# Designing a Minibinder Against a Caulobacteraceae HTH iclR-Type Domain-Containing Protein

The target is an HTH iclR-type domain-containing protein from Caulobacteraceae.

Target sequence: MSVGDQALEPNEKIAAIVTAELLLRIACSMNKEFGADYNGFIVYLTILATGVGRVFRADGFDPSVDPDLVGLVNAQGISRAGVSRTTGIPKETVRRKVEDLIARGLVRESSKDGSLKPNFEAPAPNFTDHIARNTISIRRFAHELRRHAGMEF

Starting binder: SEEEEKQKKVLELFEEANKEFAKGNFDKAIELFEEAFKEIDDPPSPSERFFFAFNMNVALIYLLVAFLNKKIDFKSTIRIIWRLFRVFFKKS

A model of the two together, with the target as the first chain:
Amino acid sequence: MSVGDQALEPNEKIAAIVTAELLLRIACSMNKEFGADYNGFIVYLTILATGVGRVFRADGFDPSVDPDLVGLVNAQGISRAGVSRTTGIPKETVRRKVEDLIARGLVRESSKDGSLKPNFEAPAPNFTDHIARNTISIRRFAHELRRHAGMEF
Amino acid sequence: SEEEEKQKKVLELFEEANKEFAKGNFDKAIELFEEAFKEIDDPPSPSERFFFAFNMNVALIYLLVAFLNKKIDFKSTIRIIWRLFRVFFKKS
Repeated sequence: MSVGDQALEPNEKIAAIVTAELLLRIACSMNKEFGADYNGFIVYLTILATGVGRVFRADGFDPSVDPDLVGLVNAQGISRAGVSRTTGIPKETVRRKVEDLIARGLVRESSKDGSLKPNFEAPAPNFTDHIARNTISIRRFAHELRRHAGMEF
Repeated sequence: SEEEEKQKKVLELFEEANKEFAKGNFDKAIELFEEAFKEIDDPPSPSERFFFAFNMNVALIYLLVAFLNKKIDFKSTIRIIWRLFRVFFKKS
């Protein structure tokens, strides 16, 4: 009786290699924007995720032809404590990362309640363009998985 | 309205899924994504497609960070990516 077969089939090895390529492309993109500051990047993404929820409900909005999200997004902000709870990053580290993001113009803090929102007027690189480029890579990668690894999806 | 209630439910499920993903509860997070997609009619709108693309990117980044911090091994990372793809591309 065999106790666990850990060997990957040939198509699974191909899929693992293609997946590793996707992970490397995402890591390179992250490194380009934030270097080795993974905590800073995670904090930024958490704030972005809160700000993007309004795009989901926006009838007629097409991000491929509308570069200005500011007038559309009326997203509920997130507190520093909320970021810390969501990410597991210590509150003091979140505070420092938020200070850095505000100084870089990537995040805005509300004067009314201190909540954090993305600054959609931030200079290039535009986060919409970043998402679009990564999405093209993801779709191409899904094609490679179907073609070479026989994955159904 | 009924449509607004569905949209609210989908957003809540995606928010909870992202929290579970950030905590490293990957299988639970994927179940929540799957539940959310049951509420979305075909074909998704351009704004919905952008929202899906954004959440797929975020999930992969959380997974990459977990792998880099040695909280998940490479073989398990591949399994989670395959599950995530099955859920997100079932609608395409």

Every structure here is a computed model, and every verdict on binding comes from judging the interfaces in those models, not from a measurement.

## Round 1: K8Y and S47I

Q: Lys8 sits on the binder's helix 1 and Ser47 on its helix 3. What happens when they become tyrosine and isoleucine?

A: The pair is predicted to boost binding, so both substitutions carry forward into a new parent. Lys8 has no lasting contact with the target, whereas Tyr8 lies against target Arg57. Ser47 only grazes target Phe56 and Phe61; Ile47 settles against target Pro63. A likely reason is the extra nonpolar surface that isoleucine offers, though the two changes are not tested apart.

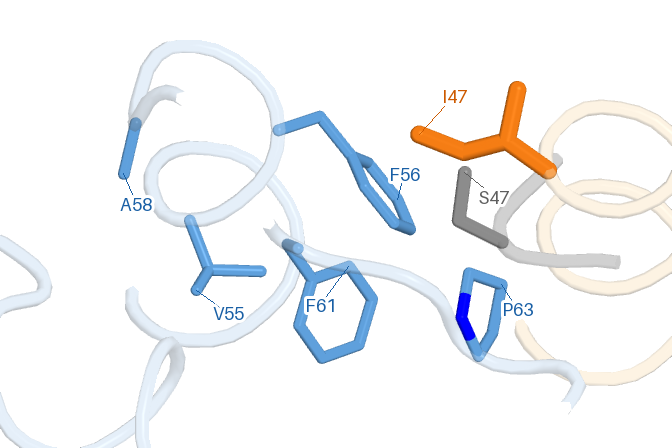
S47I in close-up, with the old side chain in gray, the new one in orange, and target residues Val55, Phe56, Ala58, Phe61 and Pro63 in blue. Each close-up shows one of several predicted models, with close polar atoms joined by dashes; the text follows the consensus of the predictions, so the two can differ.

## Round 2: E4K, F50E, I61N and N69Q

Q: One substitution falls on helix 1 (E4K) and three on helix 3 (F50E, I61N, N69Q). How does the set compare with the parent?

A: It is a far better predicted binder, and all four substitutions join the parent. Asn61 keeps the contacts Ile61 has with target Phe41 and Leu45. Gln69 rests on target Tyr38, which Asn69 only grazes, perhaps because its side chain is longer. Glu50 gives up Phe50's contact with target Phe56, and residue 4 touches nothing lasting before or after. These contacts do not explain so large a gain, nor show which substitution matters most.

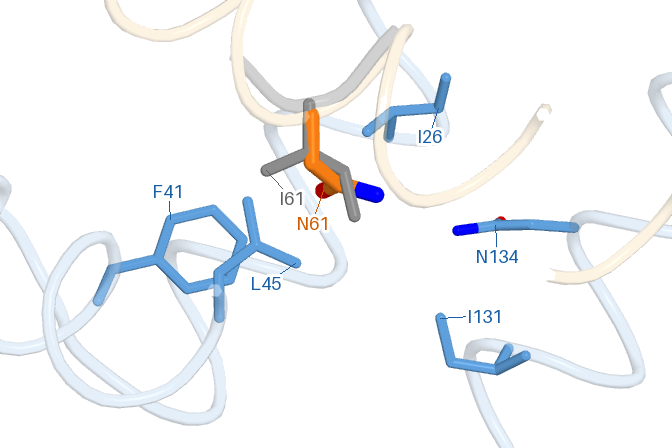
I61N in close-up, with target residues Ile26, Phe41, Leu45, Ile131 and Asn134.

## Round 3: K19E and F54E

Q: Two glutamates arrive, one replacing Lys19 on helix 1 and one replacing Phe54 on helix 3. Does the interface accept them?

A: This version is predicted to bind far more weakly, and the parent stays. Phe54 nestles against target Leu48, Ala49 and Val52; Glu54 loses all three and merely brushes target Thr135. Glu19 also loosens Lys19's contact with target Thr86. Putting a charge where a large nonpolar ring sat is the likelier cause, but the pair is not separated.

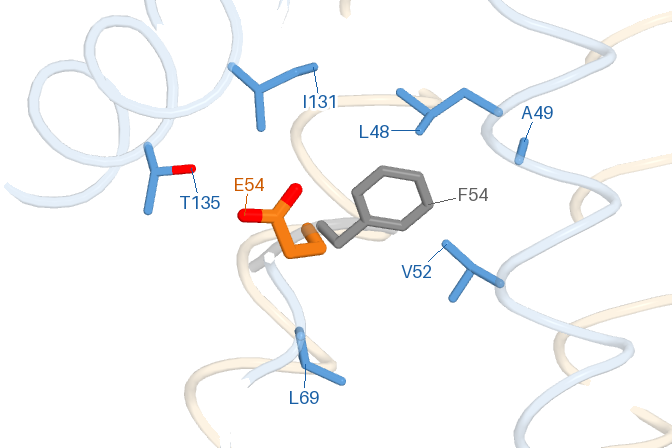
F54E in close-up, with target residues Leu48, Ala49, Val52, Leu69, Ile131 and Thr135.

## Round 4: L11F

Q: Leu11, on helix 1, rests on target Phe56 and Arg57. Does a larger, aromatic side chain change anything?

A: Predicted binding is essentially unchanged, and the parent stays. Phe11 meets the same two target residues. Binder Glu12 gains a salt bridge with target Arg57, yet this brings no predicted benefit. Both side chains are nonpolar, which may be why they are interchangeable here.

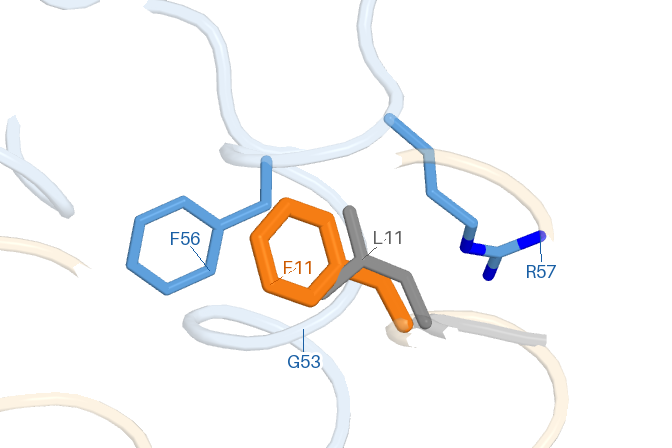
L11F in close-up, with target residues Gly53, Phe56 and Arg57.

## Round 5: L11W

Q: What if the same position carries tryptophan, which is larger still?

A: Again the prediction hardly moves, and Leu11 remains in the parent. Trp11 keeps target Arg57 but trades Phe56 for Val52 and Gly53. Elsewhere, binder Glu15 loses its salt bridge with target Arg54 and Ile47 loses target Phe61. The new contacts may offset the lost ones.

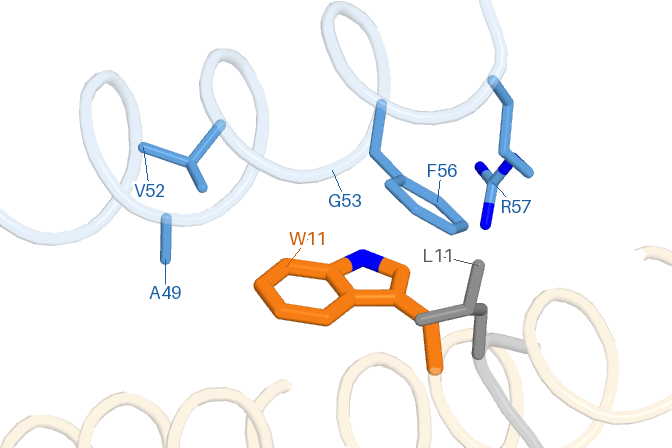
L11W in close-up, with target residues Ala49, Val52, Gly53, Phe56 and Arg57.

## Round 6: Y62I and I81M

Q: Tyr62 on helix 3 becomes isoleucine, and Ile81 on helix 4 becomes methionine. Can other nonpolar side chains stand in?

A: The double variant is a far poorer predicted binder, so neither substitution is kept. In the parent, Tyr62 covers target Ile42 and Leu45 and hydrogen-bonds to Thr46, while Ile81 touches target Thr19, Leu23 and Phe141. The variant's placement on the target is too uncertain for its new contacts to be read. Isoleucine cannot make tyrosine's side-chain hydrogen bond, which may contribute, but I81M could matter as well.

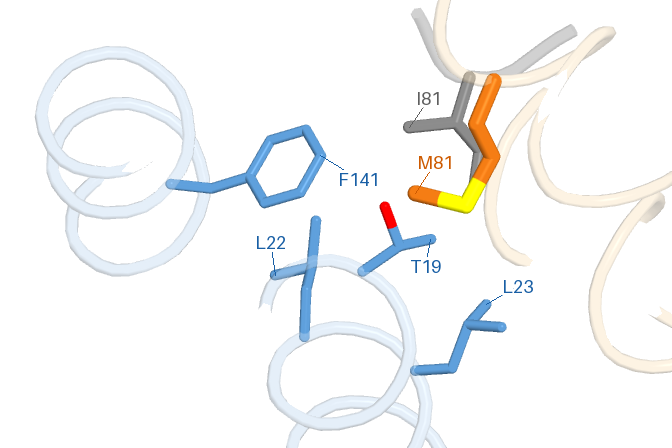
I81M in close-up, with target residues Thr19, Leu22, Leu23 and Phe141.

## Round 7: F51L and K90Y

Q: Phe51 on helix 3 is trimmed to leucine, while Lys90 in the C-terminal loop becomes tyrosine. What does the exchange do?

A: It is predicted to diminish binding, and the parent stands. Leu51 still reaches target Phe56, and residue 90 has no lasting contact in either form. Binder Asn57 loses its hydrogen bond to target Thr135, and Ile47 loses target Phe61. Losing an aromatic ring beside Phe56 may play a part, though K90Y cannot be ruled out.

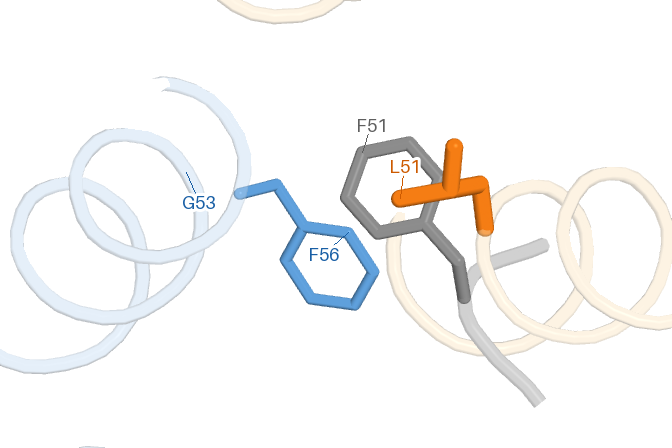
F51L in close-up, with target residues Gly53 and Phe56.

## Round 8: L64A

Q: Leu64, on helix 3, packs against target Leu23, Ile26 and Ala27. Can it shrink to alanine?

A: Alanine gives a poorer predicted binder, and Leu64 stays in the parent. Ala64 only skims Leu23 and Ile26 and no longer reaches Ala27. With a single substitution made, the likely reason is simple: alanine is too small to cover this nonpolar patch.

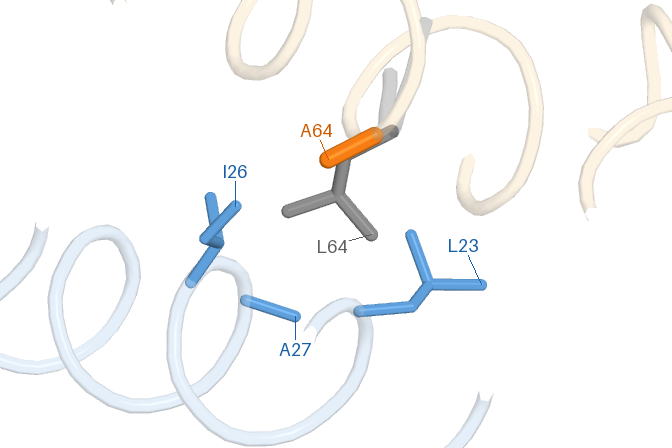
L64A in close-up, with target residues Leu23, Ile26 and Ala27.

## Round 9: E15D, L60K, Y62H and R79M

Q: Four substitutions span three helices: E15D on helix 1, L60K and Y62H on helix 3, and R79M on helix 4. How do they fare together?

A: Together they are predicted to bind far more weakly, and none is adopted. The parent's Glu15 pairs with target Arg54 and Arg57, Leu60 packs on Ile26 and Ile138, and Tyr62 contacts Ile42, Leu45 and Thr46. Arg79 bridges to target Glu12 and hydrogen-bonds to the backbone of Ala7. The variant has no reliable pose to compare. Lysine's charge among isoleucines is one plausible problem, but the blame cannot be divided.

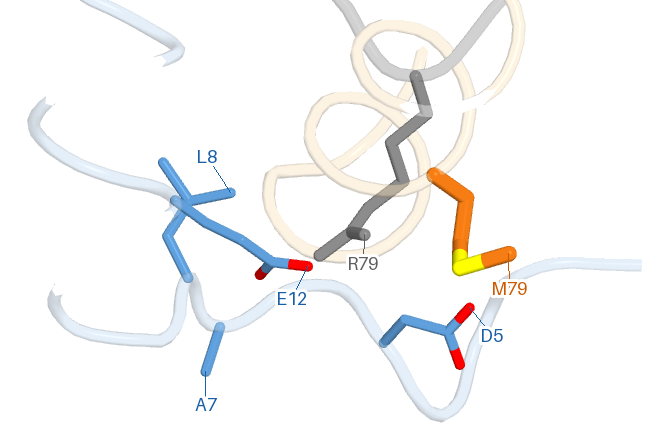
R79M in close-up, the variant laid onto the earlier design's pose, with target residues Asp5, Ala7, Leu8 and Glu12.

## Round 10: L11M and L64W

Q: Leu11 becomes methionine and Leu64 becomes tryptophan. Is more bulk at position 64 useful?

A: The pair makes a far poorer predicted binder, and the parent is unchanged. Met11 keeps target Phe56 and Arg57, and Trp64 keeps Leu23, Ile26 and Ala27. The losses lie elsewhere: Asn57's hydrogen bond to target Thr135 and Phe74's contact with target Ala20. Tryptophan's size may disturb its surroundings, but the direct contacts alone do not explain the drop.

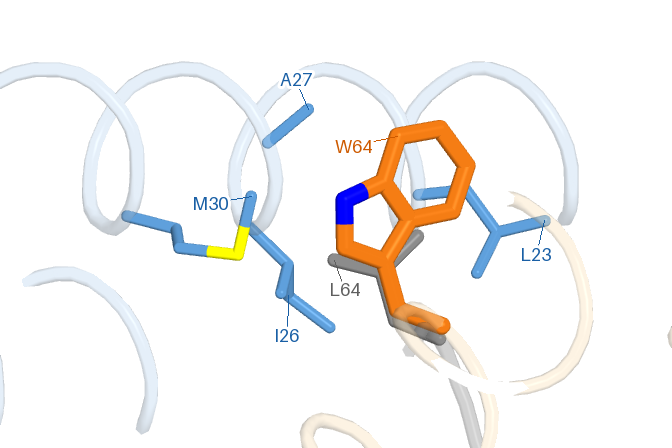
L64W in close-up, with target residues Leu23, Ile26, Ala27 and Met30.

## Round 11: F51Q, N57F, F85Y and F89M

Q: Two helix 3 positions (F51Q, N57F), one on helix 4 (F85Y) and one in the C-terminal loop (F89M) change at once. What follows?

A: Predicted binding falls sharply, and the parent stays. The binder shifts on the target. Asn57 touches Ile131 and Asn134 and hydrogen-bonds to Thr135; Phe57 touches only His130. Tyr85 keeps target Ile138 and Ala142 but loses Leu22, Phe141 and Phe153. Gln51 still meets Phe56, and Met89 swaps Ala142 for Arg139. Phenylalanine cannot replace asparagine's side-chain hydrogen bonding, a possible factor among four.

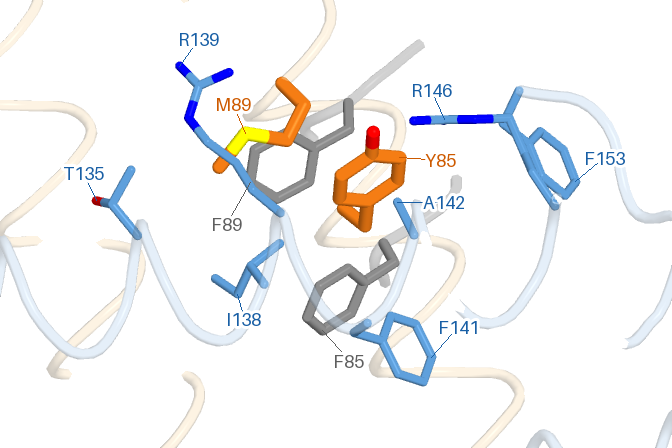
F85Y and F89M in close-up, with target residues Thr135, Ile138, Arg139, Phe141, Ala142, Arg146 and Phe153.

## Round 12: K19M, K23V, Y62F and L64F

Q: Two helix 1 lysines become nonpolar (K19M, K23V), and helix 3 takes Y62F and L64F. Does a greasier face help?

A: The combination is predicted to bind more weakly, so the parent holds. Met19 adds target Thr46 and Ala49 to Thr86, while Val23 still only grazes Thr86. Phe62 keeps Leu45 but loses Ile42 and the hydrogen bond to Thr46. Phe64 exchanges Leu23 for Met30. Tyrosine's missing hydroxyl is one plausible cost, but no single substitution is isolated.

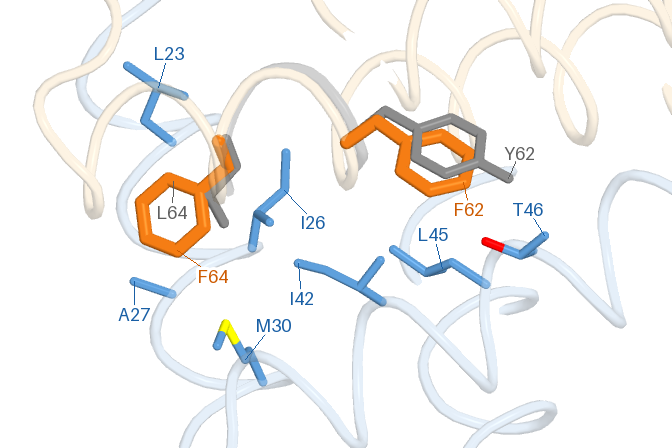
L64F and Y62F in close-up, with target residues Leu23, Ile26, Ala27, Met30, Ile42, Leu45 and Thr46.

## Round 13: E15R

Q: Glu15, on helix 1, forms salt bridges with target Arg54 and Arg57. What if its charge is reversed?

A: The predicted binding stays about level, and Glu15 remains in the parent. Arg15 makes no lasting contact with the target, as expected for one positive charge near two others. Since losing both salt bridges costs so little, they probably add little to the prediction.

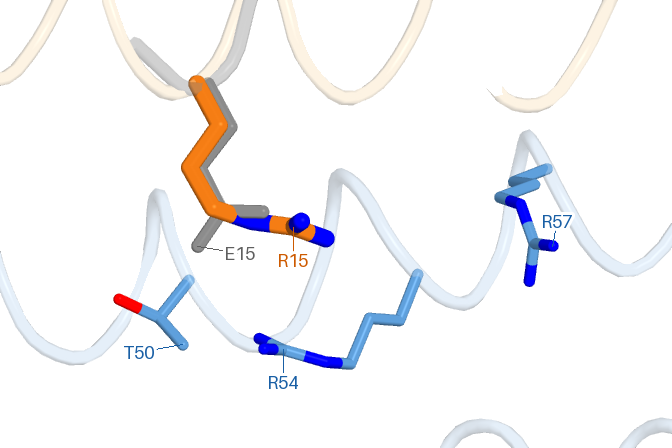
E15R in close-up, with target residues Thr50, Arg54 and Arg57.

## Round 14: L60R

Q: Leu60, on helix 3, sits against target Ile26 and Ile138. Can arginine take its place?

A: Arginine is predicted to diminish binding severely, and the parent keeps Leu60. The model no longer settles on a trustworthy placement, so no new contacts can be described. The likely reason is that a charged side chain suits this nonpolar spot badly.

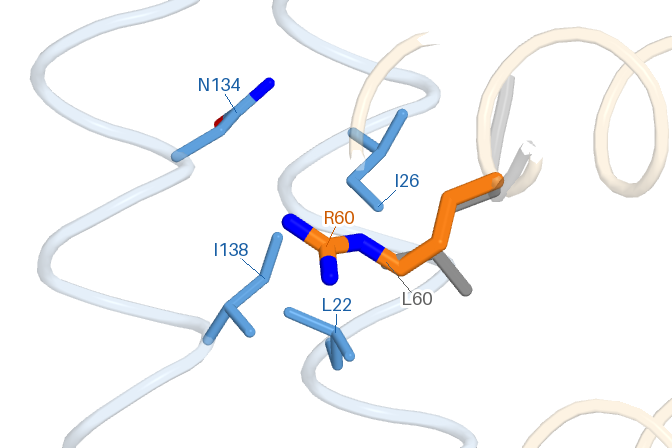
L60R in close-up, the variant laid onto the earlier design's pose, with target residues Leu22, Ile26, Asn134 and Ile138.

## Round 15: L64V

Q: Position 64 now receives valine, smaller than leucine but larger than alanine. Where does it land?

A: Valine is predicted to bind more tightly, and L64V enters the parent. Val64 keeps target Ile26 and Ala27 but gives up Leu23, which binder Phe74 now touches instead. Tyr8 loses target Arg57 without spoiling the result. A medium-sized nonpolar side chain may simply fit best here.

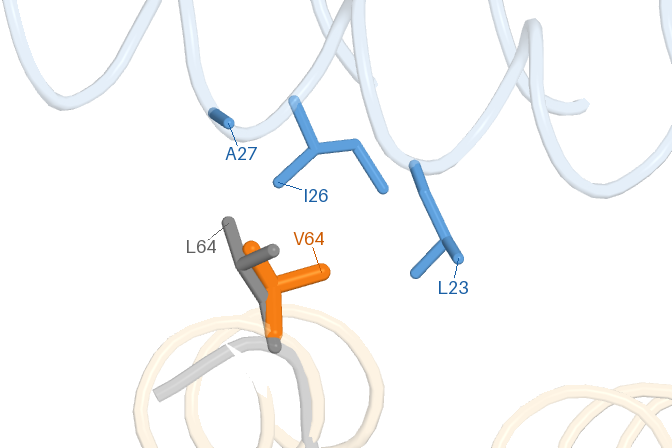
L64V in close-up, with target residues Leu23, Ile26 and Ala27.

## Round 16: M56N

Q: Met56, on helix 3, only just touches target Ile138. Does a polar asparagine matter there?

A: The prediction is practically the same, and Met56 stays. Asn56 brushes Ile138 just as lightly, although binder Tyr62 loses target Ile42. So slight a contact probably leaves little to gain or lose.

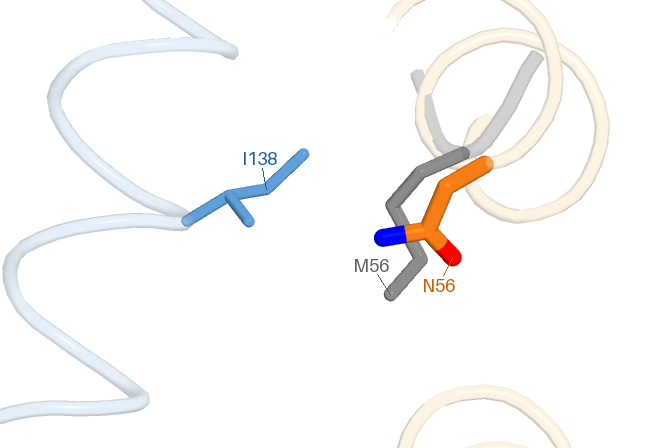
M56N in close-up, with target residue Ile138.

## The final design

The best design is the parent from Round 15, carrying K8Y, S47I, E4K, F50E, I61N, N69Q and L64V. It is a far better predicted binder than the start.

Final binder: SEEKEKQYKVLELFEEANKEFAKGNFDKAIELFEEAFKEIDDPPSPIEREFFAFNMNVALNYLVVAFLQKKIDFKSTIRIIWRLFRVFFKKS

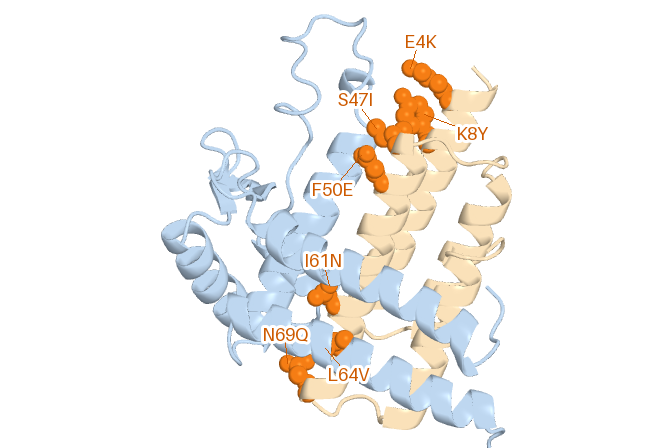
The whole final complex, with the target in pale blue, the binder in pale orange, and side chains that differ from the start as orange spheres.

## What this target wants from a binder

The predictions favor a nonpolar core on binder helix 3. Position 60 needs an uncharged, nonpolar side chain against target Ile26 and Ile138: arginine alone fails badly there, and lysine fails in company. Position 64 favors valine over leucine, and alanine is too small. Phenylalanine and tryptophan also appear in losing sets, though never alone. Phe54 looks worth keeping against target Leu48, Ala49 and Val52, since its one replacement, glutamate, comes with a large loss.

Some positions seem to want polar groups as well. Tyr62 combines nonpolar contacts with a hydrogen bond to target Thr46, and every set that replaces it does worse. Asn57 bonds to target Asn134 and Thr135. Asn61 and Gln69 belong to a strongly improved set, so polar side chains are compatible with the region near target Phe41 and Tyr38.

Phe51, Ile81, Phe85 and Phe89 are sensible to retain, but their replacements were tested only in groups. Position 11 is forgiving: leucine, phenylalanine and tryptophan perform alike. Position 56 tolerates asparagine, and the salt bridges of Glu15 appear dispensable. Above all, avoid placing charge in the nonpolar core, and do not assume that more bulk or more contacts will mean tighter predicted binding.